# Design review: an antibody Fv against a 4Fe-4S dicluster protein

The target is a 4Fe-4S dicluster domain-containing protein from Eubacteriales.

Target sequence: MANEMNVQEEKTVYYILDNCTRCGRCAQKCPLHALVPRQGHYRIDLRFCDGCGICYDICPIGAVARESACKQET

Starting Fv, numbered sequentially along each chain: VH: EVQLVESGGGLVQPGGSLRLSCAASGFTSDLYVDHWVRQAPGKGLEWVASIGAYTGITSYADSVKGRFTISADTSKNTAYLQMNSLRAEDTAVYYCARLDVVYDSSGRFILKFYWGQGTLVTVSS VL: DIQMTQSPSSLSASVGDRVTITCRASQSVNDKYLAWYQQKPGKAPKLLIYSASNLASGVPSRFSGSRSGTDFTLTISSLQPEDFATYYCQQLGESASLTFGQGTKVELK

Folding the sequences together gives this model.
């Protein structure tokens, strides 16, 4: 009964793969500035990201992935 | 209660410089982008610059590139606009605005804009 | 760059009239990045509609927003004395840029 307040908005989840060259194109273009530089490659801060997909579309080497519809837990 | 307060406006000669401040209070989220938006007397709203508080990434309108610099000090919850090489057409009320990312009671992702009261910059010879 | 062409630039109306204001985007815009504001002289803009169609907190239900293709519309179903103001659409774009329509001044007839 109290759990209705915990409903999360459904959105596409994007993440950065290991082949990222850290060129910065995605971070610059993000409408919400949700891409944070880290050692090695960018990381998407999912608290800021609304799942718009601009970073996925713009990456020249395909280093942005999206979560599949069938998630598996480990 | 959240609040944005601009300061630093005034009268300045063409070619001069001025620094605006936007002090934020009452915000609990660290998820935001700060903007400067200006309005010339009798005219519409014009975006000037944006900064992501967490990333430090900036962007500028073409009309101000190379002359204006947006910055932020997150420890003071304050954004700044350094305006150099001022021109008469820069005369305007300068608003700061904060884009905040919040989740409603249903868990929906919401973009909210908050606005300060504005500070007047007059560039006049 | 996305252009937002707002029309009309001004209109005269009476209390009780239905008022419609349109912003046309030069290309497709995501609904969640489109907002409508009201501004009165000497005051900061006030958010009316977010995500193209959602009423902001405390905004009367006579205000509504809608979309048809690249046309976004703000409607006031029955104009009230406090609604005489200037209205703007706003689009959030790439690089956290903002684009505003030119504004629509709603005046008492």
């Amino acid at each position: 009964m109290a759990n209705e307040m915990n409903v999360q908005e459904e959105k596409t989840v994007y993440y950065i793969l290991d082949n990222c060259t850290r060129c910065g194109r995605c971070a610059q273009k993000c409408p919400l500035h949700a891409l944070v530089p880290r050692q090695g490659h960018y990381r998407i801060d999912l608290r800021f990201c609304d799942g718009c997909g601009i970073c996925y579309d713009i990456c020249p080497i395909g280093a942005v992935a999206r979560e599949s519809a069938c998630k598996q837990e480990t | 209660e959240v609040q944005l307060v601009e300061s630093g406006g005034g009268l300045v000669q063409p070619g001069g410089s001025l620094r605006l401040s936007c002090a934020a209070s009452g915000f609990t989220s660290d998820l935001y982008v700060d903007h400067w938006v200006r309005q010339a007397p009798g005219k519409g709203l014009e975006w000037v610059a944006s900064i992501g508080a967490y990333t430090g990434i900036t962007s500028y309108a073409d009309s101000v590139k190379g002359r204006f610099t947006i910055s932020a000090d997150t420890s003071k919850n304050t954004a700044y606009l350094q305006m150099n090489s001022l021109r008469a057409e820069d005369t305007a009320v300068y608003y700061c605005a904060r884009l905040d990312v919040v989740y409603d009671s249903s868990g929906r992702f919401i973009l909210k804009f908050y606005w300060g009261q504005g500070t007047l910059v007059t560039v006049s010879s | 760059d996305i252009q937002m062409t707002q029309s009309p630039s001004s209109l005269s109306a009476s209390v009780g009239d239905r008022v419609t204001i349109t912003c046309r985007a030069s290309q497709s815009v995501n609904d969640k990045y489109l907002a409508w504001y009201q501004q009165k002289p000497g005051k900061a803009p006030k958010l009316l509609i977010y995500s193209a169609s959602n009423l902001a907190s405390g905004v009367p239900s006579r205000f509504s927003g809608s979309r048809s293709g690249t046309d976004f519309t703000l409607t006031i179903s029955s104009l009230q004395p406090e609604d005489f103001a200037t209205y703007y659409c706003q689009q959030l774009g790439e690089s956290a840029s903002l684009t505003f329509g030119q504004g629509t001044k709603v005046e008492l007839k």

All structures here are computer models, and their effects on binding are predicted rather than measured.

Candidate 1. VH Val33Ile with VH Phe109Met is predicted to boost binding, and becomes the parent. In CDR-H1, isoleucine keeps valine's contacts with target Leu32 and His33 while adding a carbon. In CDR-H3, methionine retains target Phe48 and Asp50 but gives up the ring's contacts with Leu32 and Cys49. A fuller fit at 33 or a more flexible chain at 109 could be responsible.

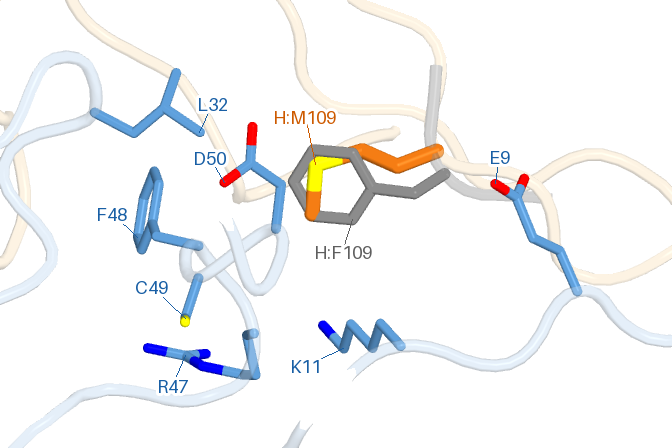
VH Phe109Met near target Leu32, Phe48, Cys49 and Asp50, with the old side chain gray, the new one orange and target residues blue. In every panel, a dashed line is a polar contact in that particular model; the description keeps to bonds found in a majority of the models.

Candidate 2. The combination of VH Ile33Leu, VH Ile57Tyr and VL Ser95Phe ranks lower than the parent. Leucine preserves the contacts at 33, but the CDR-H2 tyrosine leaves target His33 for Pro37. The CDR-L3 phenylalanine keeps serine's backbone hydrogen bonds and adds contact with target Ala27 and Gln28. Elsewhere, VH Asp30 loses its salt bridge to target Arg47, a possible cost of accommodating the rings.

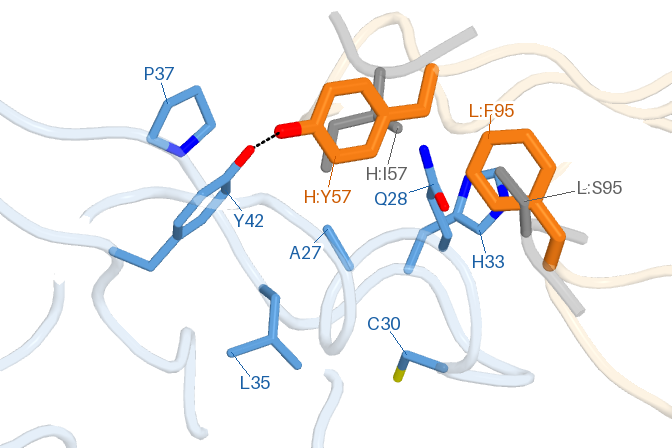
VL Ser95Phe and VH Ile57Tyr with target Ala27, Gln28, His33 and Pro37.

Candidate 3. Carrying VH Ile57Ser, VH Met109Arg and VL Glu94Tyr, this candidate underperforms in silico. Serine still reaches target His33. Arginine hydrogen-bonds to the target's Phe48 backbone but brings positive charge near its Lys11, while tyrosine forfeits the salt bridge to its Lys29. The pose moves, and VL Lys32 loses its ionic pairing with target Asp50. Poorer charge matching is a plausible cause.

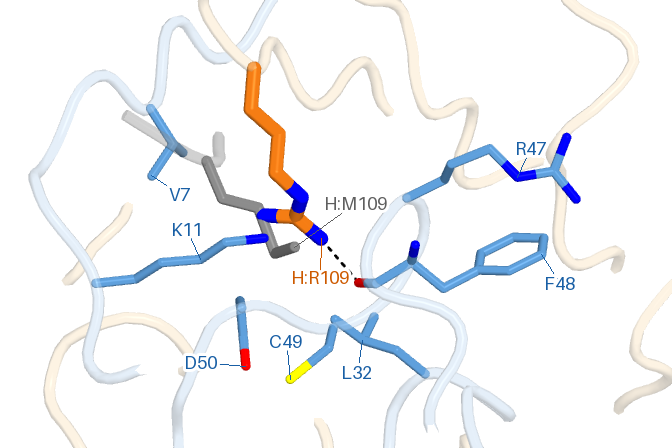
VH Met109Arg near target Lys11, Phe48 and Asp50, with the old binder overlaid on the new pose.

Candidate 4. VH Leu99Phe and VL Leu92Met together are predicted to diminish binding. VH Leu99 only grazes target Leu32, and its replacement finds no consistent partner. Methionine sits against target Pro31 as leucine does. Two other binder residues gain contact with target Leu32, so the contacts do not explain the decline.

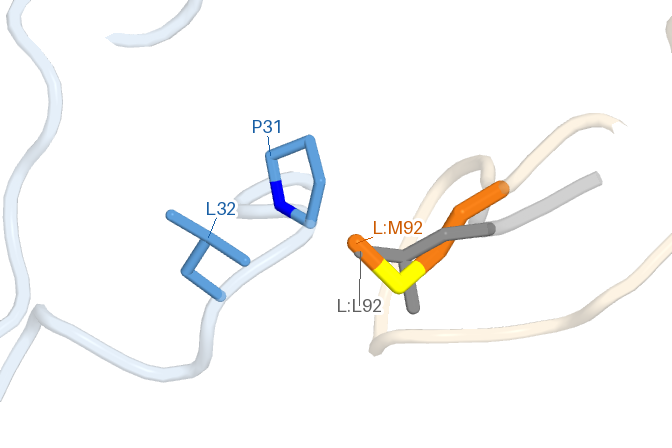
VL Leu92Met beside target Pro31 and Leu32.

Candidate 5. Pairing VH Arg108Trp with VL Ala96Leu ranks far lower. The model cannot place this Fv reliably, so its contacts are unknown. In the parent, VH Arg108 has no regular partner, whereas VL Ala96 lies against target His33 and forms a backbone hydrogen bond with Pro31. So close an approach may leave little room for leucine, though the tryptophan could also contribute.

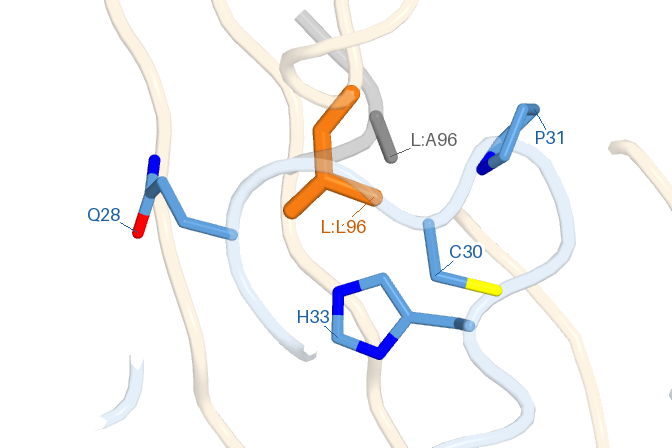
VL Ala96Leu with target Cys30, Pro31 and His33.

Candidate 6. VH Ser50Tyr plus VL Gly93Val is predicted to be strongly deleterious. No trustworthy binding mode emerges. The parent's serine makes no lasting target contact, and its glycine just brushes target Pro31. Both edits add bulk, which might crowd the interface or distort the binding loops.

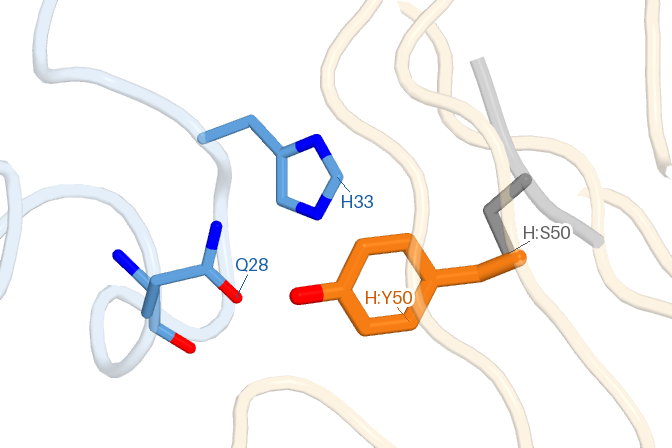
VH Ser50Tyr with target Gln28 and His33.

Candidate 7. With VH Ile33Val and VH Ile57Ser, the Fv ranks lower. Both smaller residues still touch target His33, but position 33 lets go of target Leu32. The Fv repositions and the salt bridge from VH Asp30 to target Arg47 disappears. Removing hydrophobic surface on either side of the histidine probably loosens the fit.

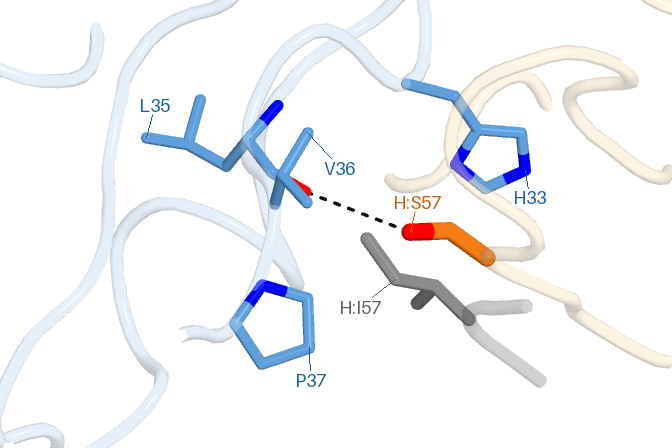
VH Ile57Ser near target His33, Val36 and Pro37.

Candidate 8. VH Arg108Lys, VL Ser95Leu and VL Ala96Val jointly underperform by a wide margin in silico. Placement on the target is again uncertain. The parent's VL Ser95 and Ala96 hydrogen-bond to target Gln28, Cys30, Pro31 and His33 through backbone atoms. Branched side chains may obstruct that pairing, a likelier cause than the conservative swap at VH 108.

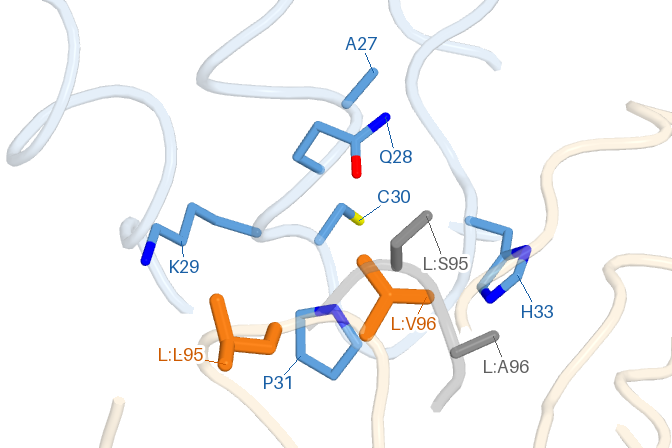
VL Ser95Leu and Ala96Val along target Gln28, Cys30, Pro31 and His33.

Candidate 9. The set VH Ile33Val, VL Lys32Ser and VL Tyr33Phe is predicted to diminish binding sharply. The resulting model is too uncertain to interpret. In the parent, the two CDR-L1 residues hold target Asp50 by a salt bridge and a hydrogen bond. Removing the charge and the hydroxyl probably strands that carboxylate, while valine trims the side chain facing target Leu32.

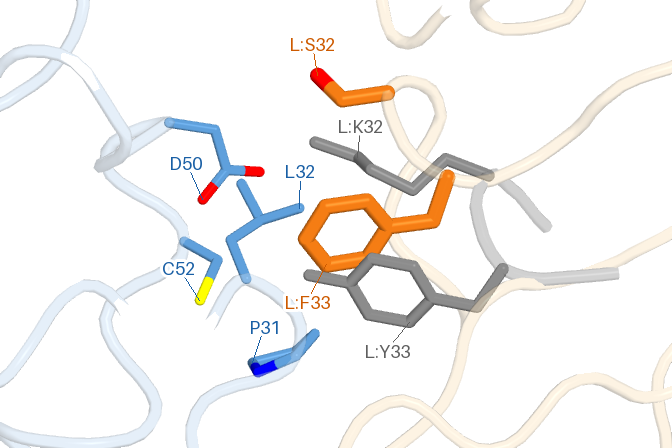
VL Lys32Ser and Tyr33Phe near target Pro31 and Asp50.

Candidate 10. VH Ile57Phe, Thr58Ala and Met109Leu are together predicted to be deleterious. Phenylalanine keeps target His33 and adds Ala27, and position 58 has no stable contact before or after. Leucine only skims the target surface around Phe48, where methionine rests firmly, perhaps because it has less reach. VH Asp30 also parts from target Arg47.

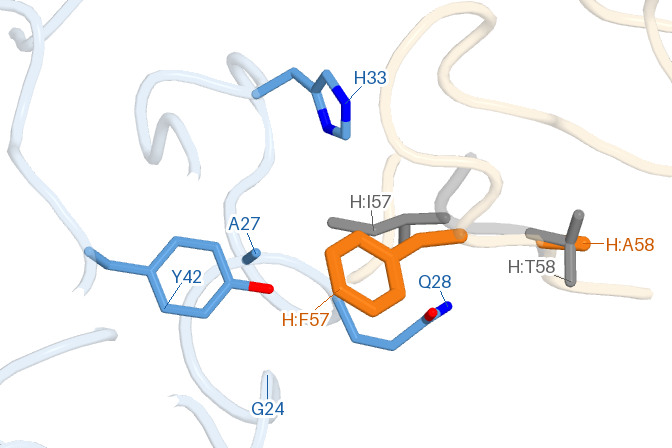
VH Ile57Phe and Thr58Ala near target Ala27, Gln28 and His33, with the old binder overlaid on the new pose.

Candidate 11. VH Ile33Tyr with VH Val101Ile outperforms the parent in silico and replaces it. Tyrosine keeps target Leu32 and His33 and adds a hydrogen bond to the Leu32 backbone. Isoleucine offers target Phe48 a larger hydrophobic partner. In a shifted pose, VH Tyr54 hydrogen-bonds to target Arg47 and meets Phe48, while VH Thr55 bonds to target His33. These gains apparently outweigh losses that include the VH Asp30 salt bridge.

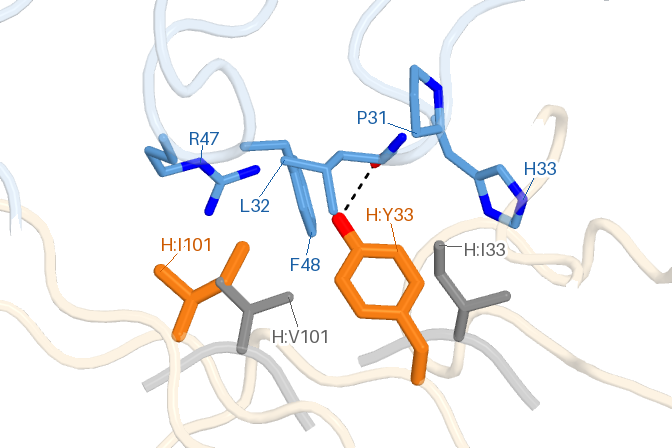
VH Ile33Tyr and Val101Ile with target Leu32, His33 and Phe48.

Candidate 12. The VH edits Tyr33Ile, Tyr54Ile and Thr55Ser rank higher, and this candidate becomes the parent. Both tyrosine hydrogen bonds go, but VH Ile33 keeps target Leu32 and VH Ile54 keeps target Phe48. Serine bonds to the target's His33 backbone and touches its Val36. The pose adjusts, restoring the VH Asp30 bridge to target Arg47 and bringing VH Met109 against target Leu32. The smaller side chains may allow better seating, though no edit is isolated.

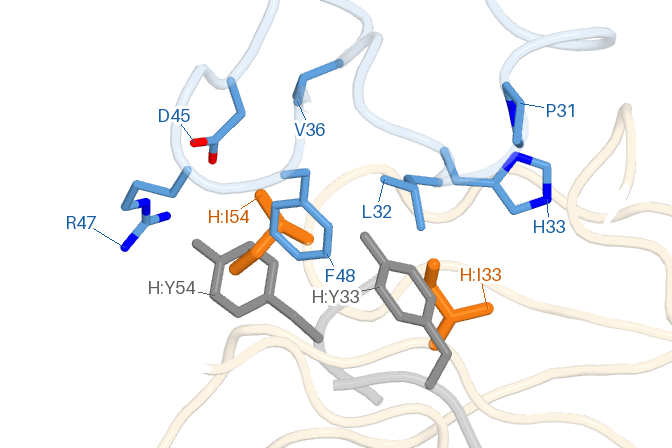
VH Tyr33Ile and Tyr54Ile with target Leu32, His33, Arg47 and Phe48.

Candidate 13. VH Met109Tyr combined with VL Ala96Ser ranks much lower. Tyrosine keeps methionine's partners, adds target Cys49 and hydrogen-bonds to the Phe48 backbone. Serine stays against target His33, but bonds to the Pro31 backbone where alanine pairs with Cys30. These contacts do not account for so large a drop, although burying two hydroxyls could carry a cost.

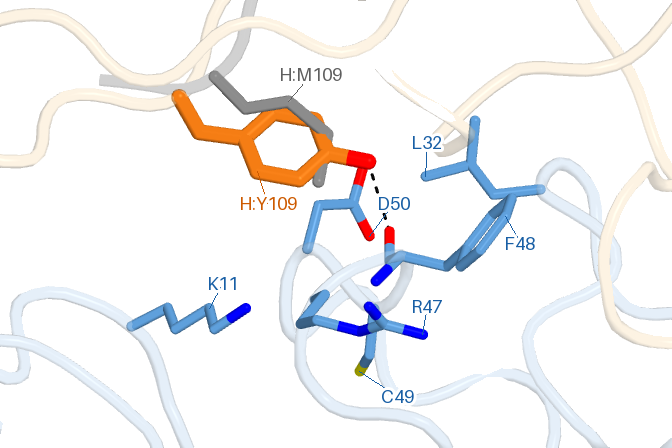
VH Met109Tyr with target Leu32, Phe48, Cys49 and Asp50.

Candidate 14. A large loss of binding is predicted for VH Leu31Asp with VL Glu94Tyr. Aspartate keeps leucine's contacts with target Arg47 and Phe48 and gains a salt bridge to the arginine. Tyrosine touches target Lys29 and Ile54 but cannot replace glutamate's ionic bond to the lysine. The new bridge seems a poor trade for losing that one and putting charge against an aromatic ring.

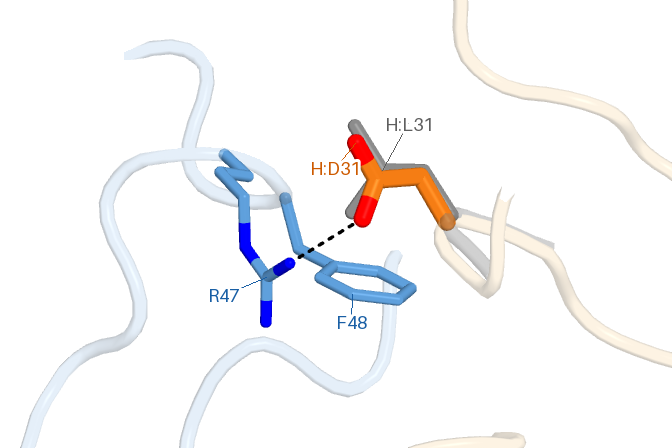
VH Leu31Asp beside target Arg47 and Phe48.

Candidate 15. VH Leu31Trp and VL Ser95Tyr markedly underperform in silico. Tryptophan has the same target partners as leucine, Arg47 and Phe48. Tyrosine leans on target Gln28 and bonds to its backbone, but the backbone pairing with Lys29 is lost. VH Asp30 releases target Arg47 and VH Ser55 releases target His33 and Val36, suggesting that the added bulk displaces neighboring contacts.

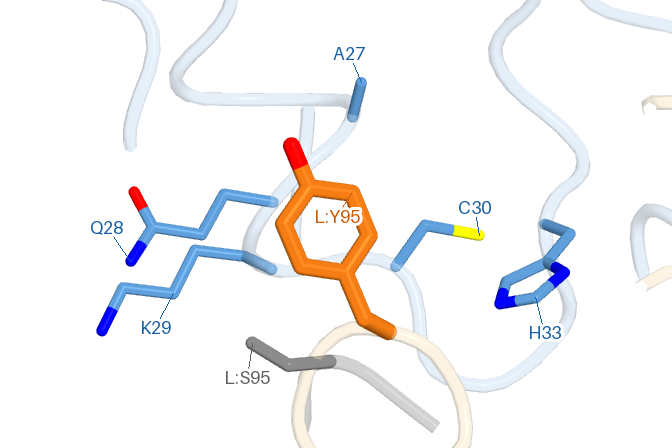
VL Ser95Tyr with target Gln28, Lys29 and His33.

Candidate 16. VH Tyr32Glu, VH Leu111Arg and VL Glu94Tyr collectively rank lower. Position 32 remains at the fringe of target Phe48. Arginine abandons target Leu32 for Met5 and Val7, and VH Met109 also loses that leucine. The salt bridge to target Lys29 goes, as does the VH Ser55 hydrogen bond. New contacts along the target's N-terminus apparently fail to compensate.

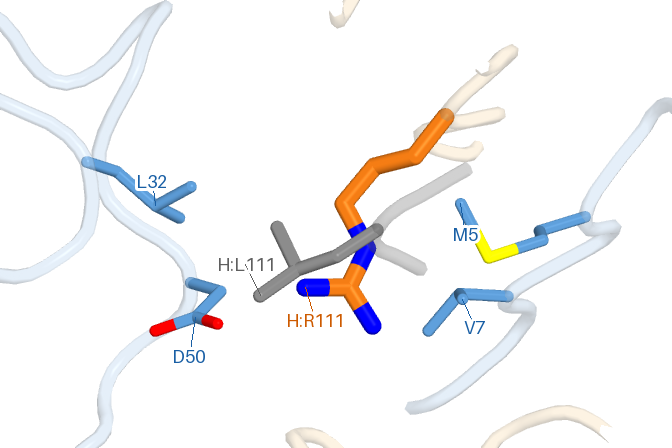
VH Leu111Arg with target Met5, Val7 and Leu32, with the old binder overlaid on the new pose.

Candidate 12 is the best overall and ranks far higher than the start, with a moderately confident predicted interface. It carries VH Val33Ile, Tyr54Ile, Thr55Ser, Val101Ile and Phe109Met, with VL unchanged.

Final sequence: VH: EVQLVESGGGLVQPGGSLRLSCAASGFTSDLYIDHWVRQAPGKGLEWVASIGAISGITSYADSVKGRFTISADTSKNTAYLQMNSLRAEDTAVYYCARLDIVYDSSGRMILKFYWGQGTLVTVSS VL: DIQMTQSPSSLSASVGDRVTITCRASQSVNDKYLAWYQQKPGKAPKLLIYSASNLASGVPSRFSGSRSGTDFTLTISSLQPEDFATYYCQQLGESASLTFGQGTKVELK

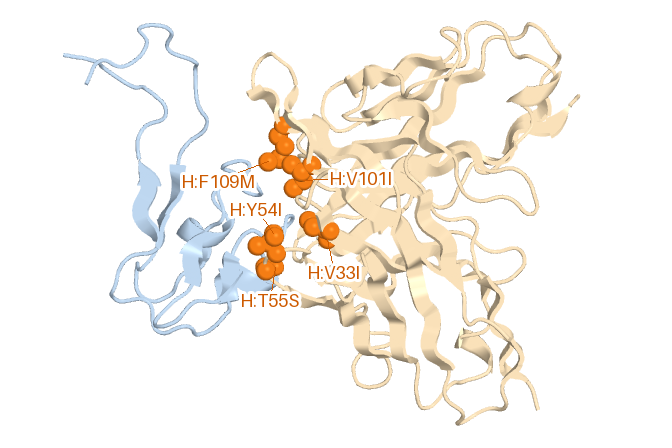
The final complex, with the target pale blue, the binder pale orange and side chains that differ from the start as orange spheres.

The predictions favor aliphatic side chains around target Leu32 and Phe48: leucine at VH 31 and 111, isoleucine at VH 33, 54 and 101, and methionine at VH 109. Near target His33, they favor VH Ile57 and the small hydrogen-bonding VH Ser55. Polar anchors complete the modelled site: VH Asp30 for target Arg47, VL Glu94 for target Lys29, and VL Lys32 and Tyr33 for target Asp50. VL Ser95 and Ala96 appear best kept small, so that they can pair with the target backbone from Gln28 to Cys30.

Because edits always come in groups, each preference is an inference. The predictions argue against added bulk at VL 95 or 96, charge at VH 31, 109 or 111, and removing the partners of target Lys29 or Asp50. Extra contacts alone are a poor guide to predicted binding.